Researcher: A phenylalanine on a loop of the target, a SmpA / OmlA family protein from Planococcaceae, sits against our binder, a 116-residue nanobody.

Target sequence: MKRILQTVLLSFLLVGCSDVYSKSDSSPILDKEFIEANAKIGQTKDEVEEIFGTEYFAGKGEFETNEVWVYDKVNDDFEYEKSIQRVPFDAIREGNVDYQLYINFVEDEAFMYLYIYRGEDGELWQYQVNPDGTTQDKKM

Starting binder: EVQLVESGGGLVQPGRSLTLSCAASGFTLSARFSGWYRQAPGKQRELVAAIMGRKKKYADSVKGRFTISRDNAKNSIYLQMNSLRPEDTALYYCAAGTQFGFHRYWGQGTQVTVSS

Predicted starting complex, target first:
Amino acid sequence: MKRILQTVLLSFLLVGCSDVYSKSDSSPILDKEFIEANAKIGQTKDEVEEIFGTEYFAGKGEFETNEVWVYDKVNDDFEYEKSIQRVPFDAIREGNVDYQLYINFVEDEAFMYLYIYRGEDGELWQYQVNPDGTTQDKKM
Amino acid sequence: EVQLVESGGGLVQPGRSLTLSCAASGFTLSARFSGWYRQAPGKQRELVAAIMGRKKKYADSVKGRFTISRDNAKNSIYLQMNSLRPEDTALYYCAAGTQFGFHRYWGQGTQVTVSS
């Protein structure tokens, strides 16, 4: 009981004293360096939203136990069908979408991160944070 | 090439135990969602148990009787099935996810029959 009160108090230390702390409206730039520094296994959905922002789309994974969030950066007026089951490989390769970041959650905790981007060689690459915290970065 | 191979099915009497095994090749199971599904005649395929890193999930119908585990050195998952019932009769499939958390690879299935 007392631990819950301390946790809640920290989460809402805005205490109605408006103007002391304000959140930025801008989403962070989710480049590869940012992902490498901030994508950690076990982060809660609230922590992920605090770090990566709230502009994602979501769906239920096929194992009935995972929820998938996808962050993207779409350039100009480009549009594509946003579905967790459809990766826009050509759009990323052609520069219409800068990246997709897939975050898999199990019971409100990040289980795996997968960042798909176009490398300096013009090829598609994936950076993955595995459930055990190990990472890999490989051409697709 | 990606492959999942199940083994350990058979005919057993009610109340007995059985262990299913699934060996993966072409990818690392510990870096994926993986688990067991089953399909009884005339029924839809259903999740039995899943393992995701250190977390496990069970269907309500098997909770307390079945245990999923993973041996990373053997790149394999297991299903220990205790207190088997006729209702557990089904074709049991091993499955593993892609790195995206959707789409699954499937094994060929191993038959479990629980009958007197």

How do they meet?

Modeller: That residue, target Phe63, meets binder Phe33 in CDR1, Tyr37 in the framework and Arg104 in CDR3. Binder Phe100, also in CDR3, covers a hydrophobic patch. Numbering is sequential along each chain and follows no antibody scheme. All structures and binding outcomes here are computed predictions, not measurements.

Researcher: Binder Arg32, in CDR1, grazes target Phe111. How does the mutation Arg32Trp compare with the start?

Modeller: It probably underperforms, so the start remains the baseline. No reliable pose emerges, leaving no contacts to explain why.

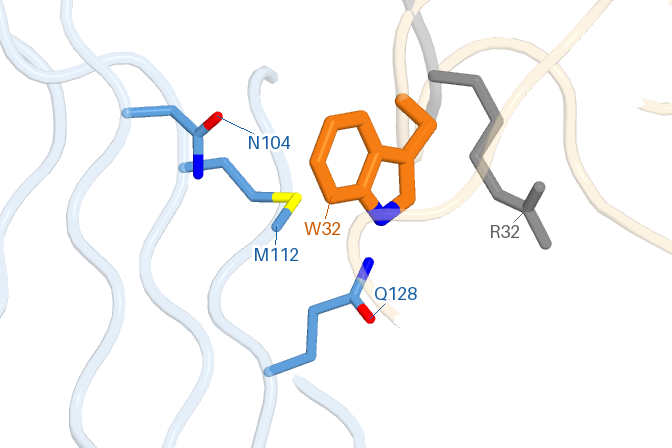
Arg32Trp near target Asn104, Met112 and Gln128, with the old side chain gray, the new one orange and target residues blue. Here and below, any dashes link polar atoms that lie close in one sampled model; some don't hold up in repeat predictions, and the text doesn't count them.

Researcher: Its neighbour Ala31 only brushes target Met112, Gln128, Asn130 and Pro131. Is Ala31Tyr worth it?

Modeller: Probably, yes. A gain in binding is predicted. The tyrosine lies against target Asn130 and Pro131 and hydrogen-bonds to Thr134, apparently spanning a gap that alanine cannot. Tyr31 joins the baseline.

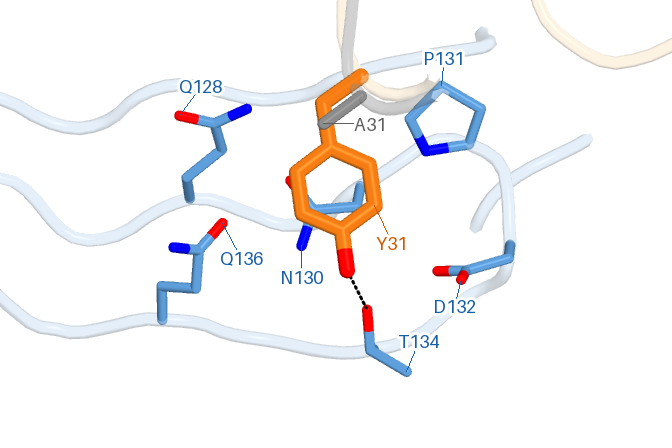
Ala31Tyr with target Asn130, Pro131, Asp132 and Thr134.

Researcher: Binder Ser34, also in CDR1, lightly contacts target Phe63. Does Ser34Tyr strengthen or weaken binding?

Modeller: It is predicted to weaken it greatly, and the binder cannot be placed with confidence. There may be no room for a ring here.

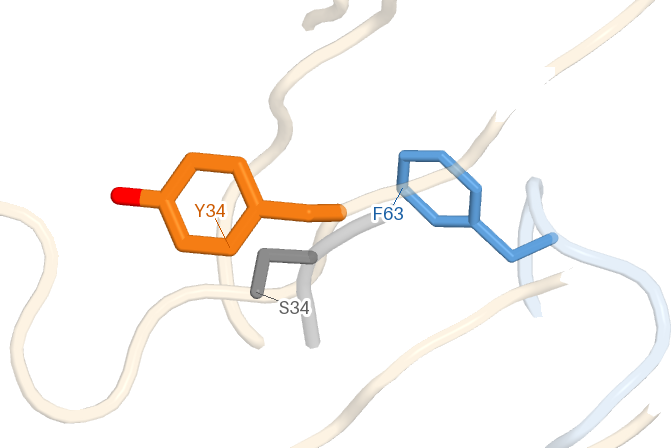
Ser34Tyr beside target Phe63.

Researcher: Binder Phe100 contacts target Val87, Tyr102, Leu114 and Ile116, and its backbone bonds to Asn104. Binder Gly101 makes backbone hydrogen bonds to target Glu62 and Asn66. What do you anticipate from Phe100Arg with Gly101Arg?

Modeller: A steep predicted decline, without a dependable pose. Burying charge in a hydrophobic patch is probably costly, as is crowding the glycine's space, but the two effects cannot be separated here.

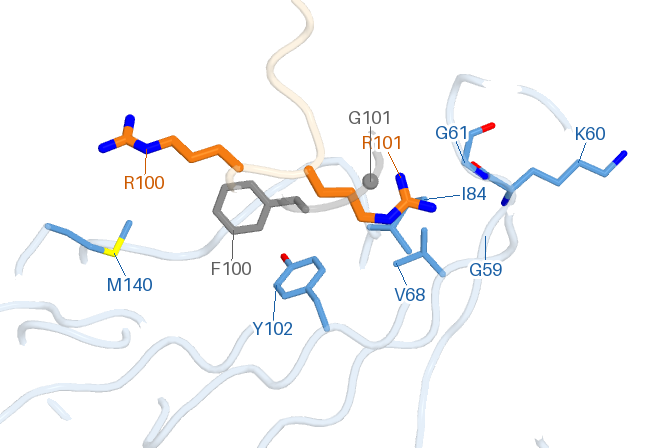
Phe100Arg and Gly101Arg laid onto the earlier design's pose, near target Gly61, Val68, Ile84 and Tyr102.

Researcher: Ser34Val with Met52Ala changes the serine near target Phe63 and a CDR2 methionine resting on target Phe111. Stronger binder, weaker binder or no change?

Modeller: Essentially no change is predicted. The valine still skims target Phe63, and the alanine keeps contact with Phe111, so the long methionine seems dispensable. The baseline stays.

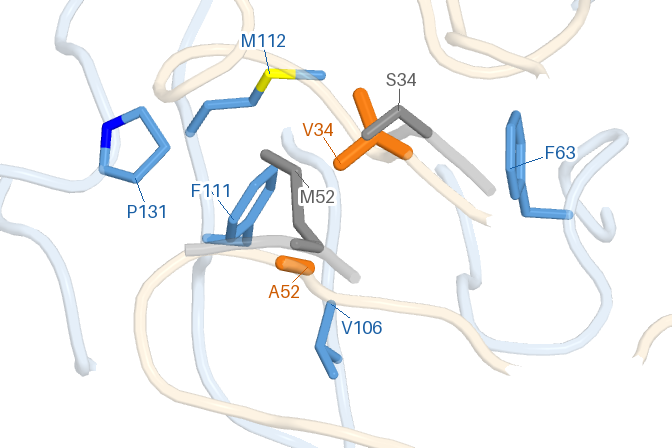
Ser34Val and Met52Ala with target Phe63, Val106 and Phe111.

Researcher: How does Gly101Pro compare with the baseline, given the glycine's backbone bonds to target Glu62 and Asn66?

Modeller: It probably underperforms by a wide margin, and no convincing pose appears. Proline lacks an amide hydrogen and restricts the backbone, either of which could disrupt that bonding.

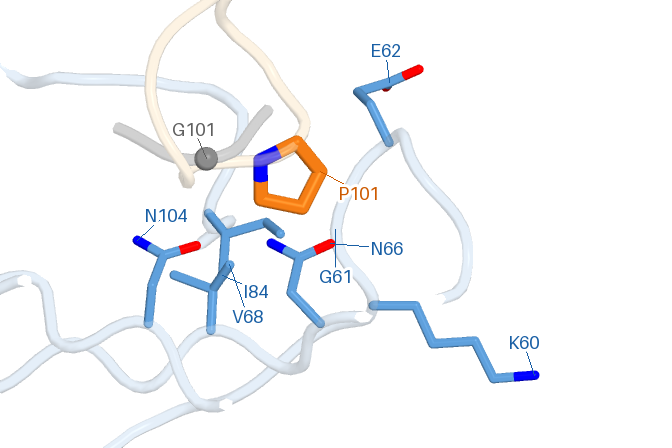
Gly101Pro laid onto the earlier design's pose, near target Glu62, Asn66 and Asn104.

Researcher: Binder Ala96, early in CDR3, just reaches target Phe63. Is Ala96Val worthwhile?

Modeller: Probably not; binding is predicted to fall. Valine makes the same marginal contact, while binder Tyr31 gains a hydrogen bond to target Asp132. These contacts don't explain the loss.

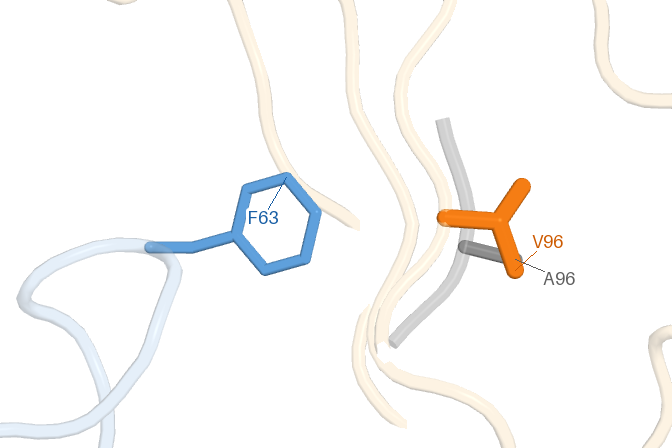
Ala96Val beside target Phe63.

Researcher: Binder Phe33 lies against target Phe63, Asn66, Val106 and Phe111, and binder Met52 also meets that last residue. Does Phe33Ala with Met52Ala strengthen or weaken binding?

Modeller: The pair is predicted to strengthen it, and both enter the baseline. Ala33 retains target Phe63, while Ala52 only skirts target Thr65, Val106 and Phe111. Binder Lys55 loses its salt bridge to target Glu109, but binder Tyr31 gains contact with target Met112 and a hydrogen bond to Asp132. Less bulk may let CDR1 settle better, though neither mutation can take sole credit.

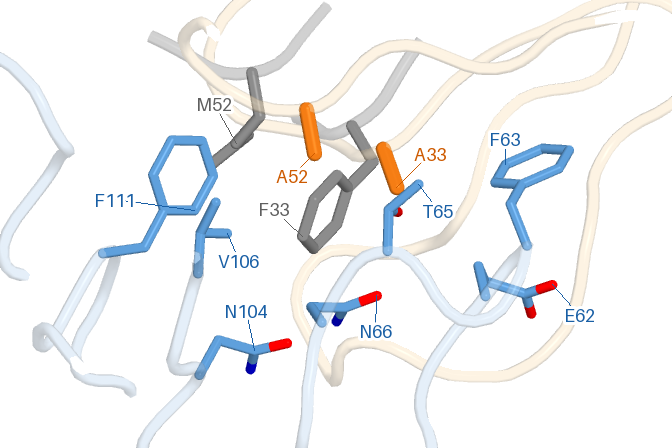
Phe33Ala and Met52Ala with target Phe63, Asn66, Val106 and Phe111.

Researcher: In CDR3, Phe102 leans on target Ile84 and Gln85, while binder Arg104 contacts target Phe63 and forms a salt bridge with Glu62. What would you expect from Phe102Glu with Arg104Thr?

Modeller: A large decline in predicted binding. The glutamate keeps only target Gln85, and the threonine hydrogen-bonds to Glu62. Binder Phe100 also loses its backbone bond to target Asn104. Giving up both a hydrophobic contact and a charge pair is a plausible cause.

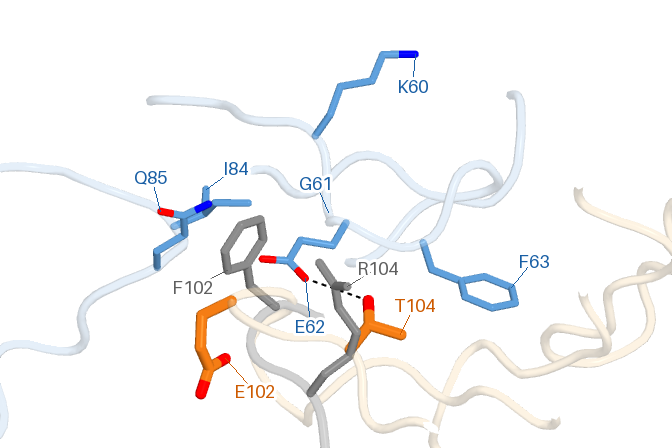
Phe102Glu and Arg104Thr with target Glu62, Phe63, Ile84 and Gln85.

Researcher: Binder Tyr31 now touches target Met112, Asn130 and Pro131 and hydrogen-bonds to Asp132. Is Tyr31Arg stronger, weaker or unchanged?

Modeller: Much weaker, as modelled. Arginine keeps target Asn130 and bonds to Gln136, but abandons the other partners. A flexible, charged chain probably covers this loop less well than a flat ring.

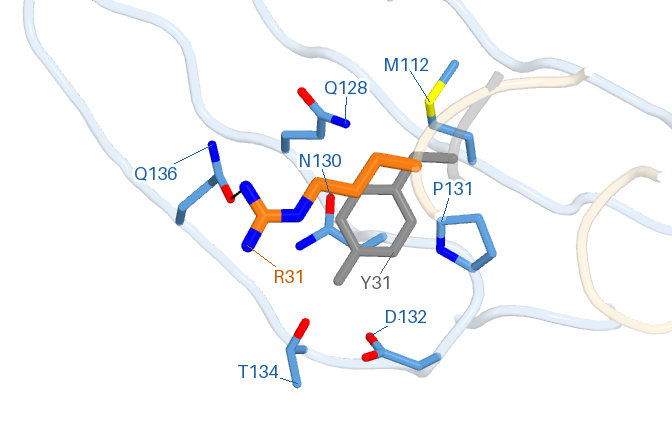
Tyr31Arg with target Met112, Asn130, Pro131, Asp132 and Gln136.

Researcher: Binder Phe102 sits against target Ile84 and Gln85, and binder His103 hydrogen-bonds to target Glu62 and the Gln85 backbone. How does Phe102Arg with His103Tyr compare with the baseline?

Modeller: It probably falls far short. The arginine bonds to the target's Gln85 backbone but loses Ile84, and the tyrosine keeps only the backbone bond to Glu62. Both designs that charge position 102 lose target Ile84, suggesting that a hydrophobic residue suits it, although each carries a second mutation.

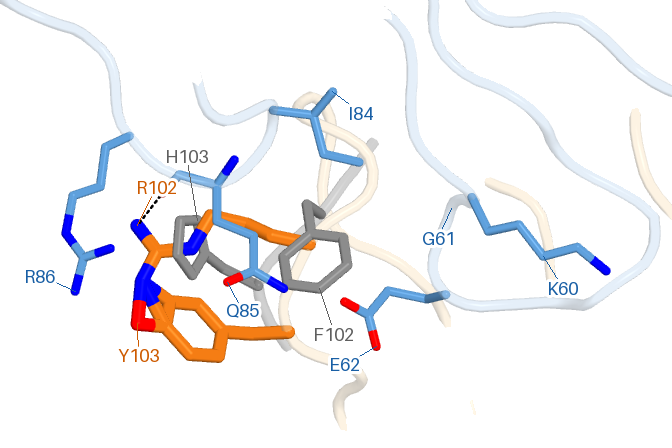
Phe102Arg and His103Tyr with target Glu62, Ile84 and Gln85.

Researcher: Binder Ala33 touches target Phe63, and binder Gly101 shares a backbone hydrogen bond with target Glu62. Is Ala33Leu with Gly101Ser worth it?

Modeller: Probably not; binding is predicted to drop sharply. Leucine adds target Asn66 and Phe111, and serine adds a bond to Asn104, yet binder Tyr31 loses target Met112 and Asp132. Added bulk at either position may shift the binder, trading one set of contacts for another.

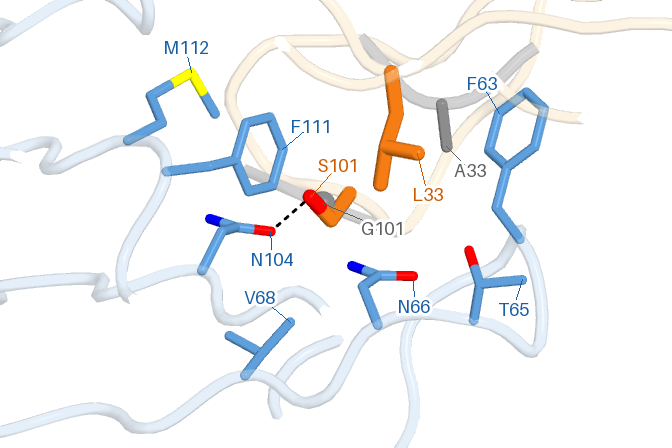
Ala33Leu and Gly101Ser with target Phe63, Asn66, Asn104 and Phe111.

Researcher: Tyr31Met replaces the ring that touches target Met112 and the loop from Asn130 to Asp132. Does that strengthen or weaken binding?

Modeller: It is predicted to weaken it. Methionine still lines the loop but loses target Met112 and the hydrogen bond to Asp132. Keeping that loop covered may be why it costs less than arginine.

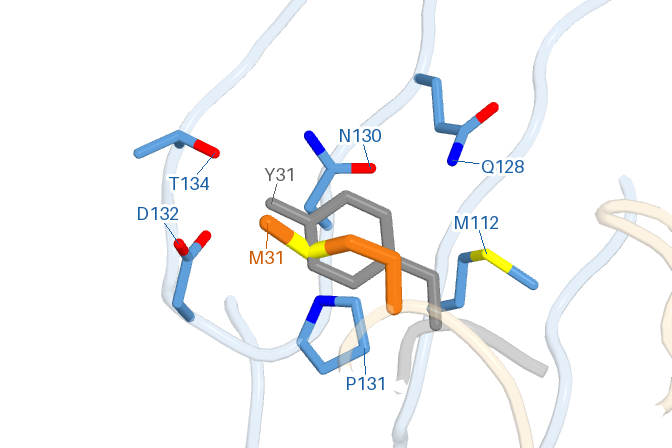
Tyr31Met with target Met112, Asn130, Pro131 and Asp132.

Researcher: Binder Phe100 nestles among target Val87, Tyr102, Leu114 and Ile116. What do you anticipate from Phe100Asn?

Modeller: A large predicted decline. Asparagine keeps only target Tyr102, and the backbone bond to Asn104 disappears. A short polar side chain probably leaves this hydrophobic patch poorly covered.

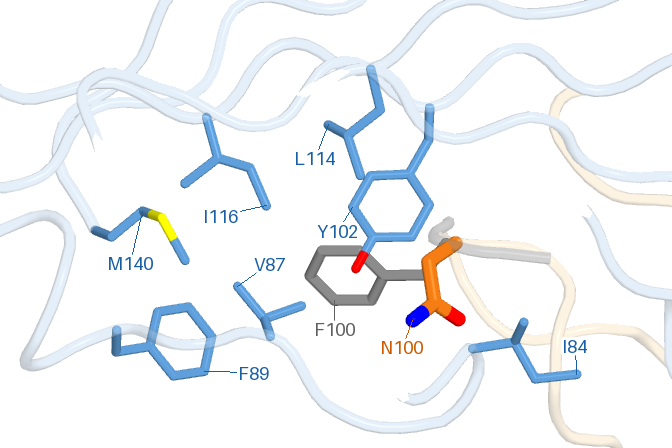
Phe100Asn with target Val87, Tyr102, Leu114 and Ile116.

Researcher: Binder Gly97, in CDR3, has only a glancing contact with target Phe63. Where does Gly97Glu belong: stronger, weaker or no change?

Modeller: Stronger, by prediction, so it joins the baseline. Glutamate lies along target Gly61, Glu62 and Phe63, hydrogen-bonding to the backbone of the latter two and to Asn66. Binder Phe102 gains target Val87, while binder Gly101 loses its bond to target Glu62. A carboxylate can accept bonds from backbone amides, which may explain why it suits even this acidic loop.

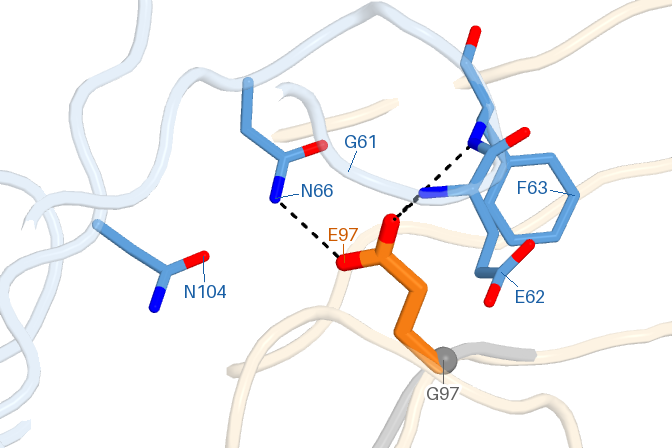
Gly97Glu with target Gly61, Glu62, Phe63 and Asn66.

Researcher: Binder Gly101 now only brushes target Gly61, Glu62, Asn66, Val68 and Asn104. How does Gly101Arg alone compare with this baseline?

Modeller: It probably underperforms badly. Arginine merely grazes target Gln85, and binder Tyr31, Glu97 and Gln99 each lose a contact. The space seems too tight for it, displacing the binder.

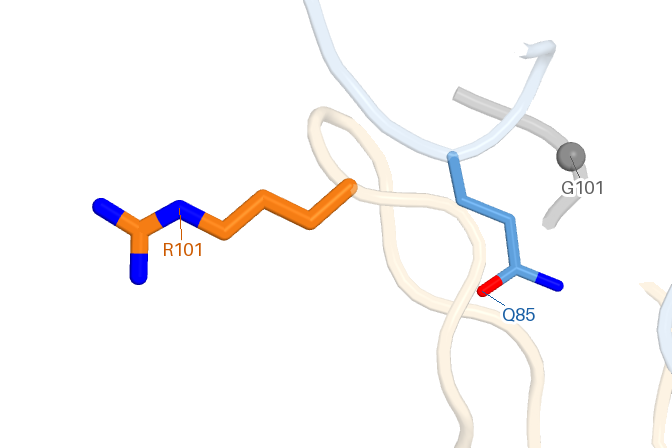
Gly101Arg near target Gln85, with the old binder laid onto the new pose.

Researcher: Binder Phe100 now contacts target Val87, Phe89, Tyr102, Leu114 and Ile116. Is Phe100Leu worthwhile?

Modeller: Probably not; predicted binding falls, though less drastically than with asparagine. Leucine loses target Phe89, Ile116 and the backbone bond to Asn104, and binder His103 loses its hydrogen bonds. Hydrophobicity apparently helps, but so does the ring's reach.

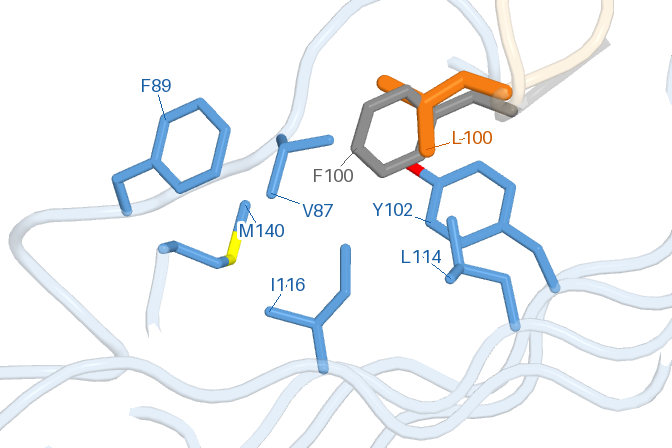
Phe100Leu with target Val87, Phe89, Tyr102, Leu114 and Ile116.

Researcher: Which design comes out best overall?

Modeller: The one carrying Ala31Tyr, Phe33Ala, Met52Ala and Gly97Glu. It is predicted to bind far better than the start, with a confidently modelled interface.

Final binder: EVQLVESGGGLVQPGRSLTLSCAASGFTLSYRASGWYRQAPGKQRELVAAIAGRKKKYADSVKGRFTISRDNAKNSIYLQMNSLRPEDTALYYCAAETQFGFHRYWGQGTQVTVSS

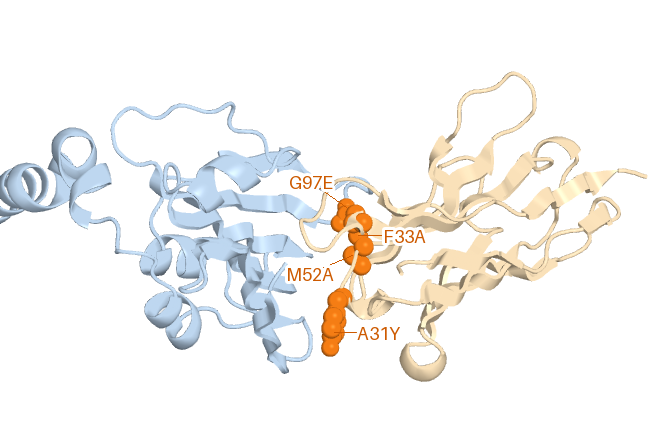
The final complex, with the target pale blue, the binder pale orange and side chains that differ from the start as orange spheres.

Researcher: What does this target want from a binder?

Modeller: The predictions favor aromatic rings at two binder positions: Phe100 in the hydrophobic patch around target Tyr102 and Leu114, and Tyr31 against target Pro131, hydrogen-bonding to Asp132 and Thr134. They also favor binder Glu97, bonded to the target backbone at Glu62 and Phe63.

From paired mutations only, they favor alanines at binder positions 33 and 52, and keeping binder Phe102, His103 and Arg104, which respectively cover target Ile84, bond to the Gln85 backbone and pair with Glu62.

They argue for leaving binder Gly101 as glycine, and against tryptophan at 32, tyrosine at 34, valine at 96, arginine or methionine at 31, and smaller or polar side chains at 100.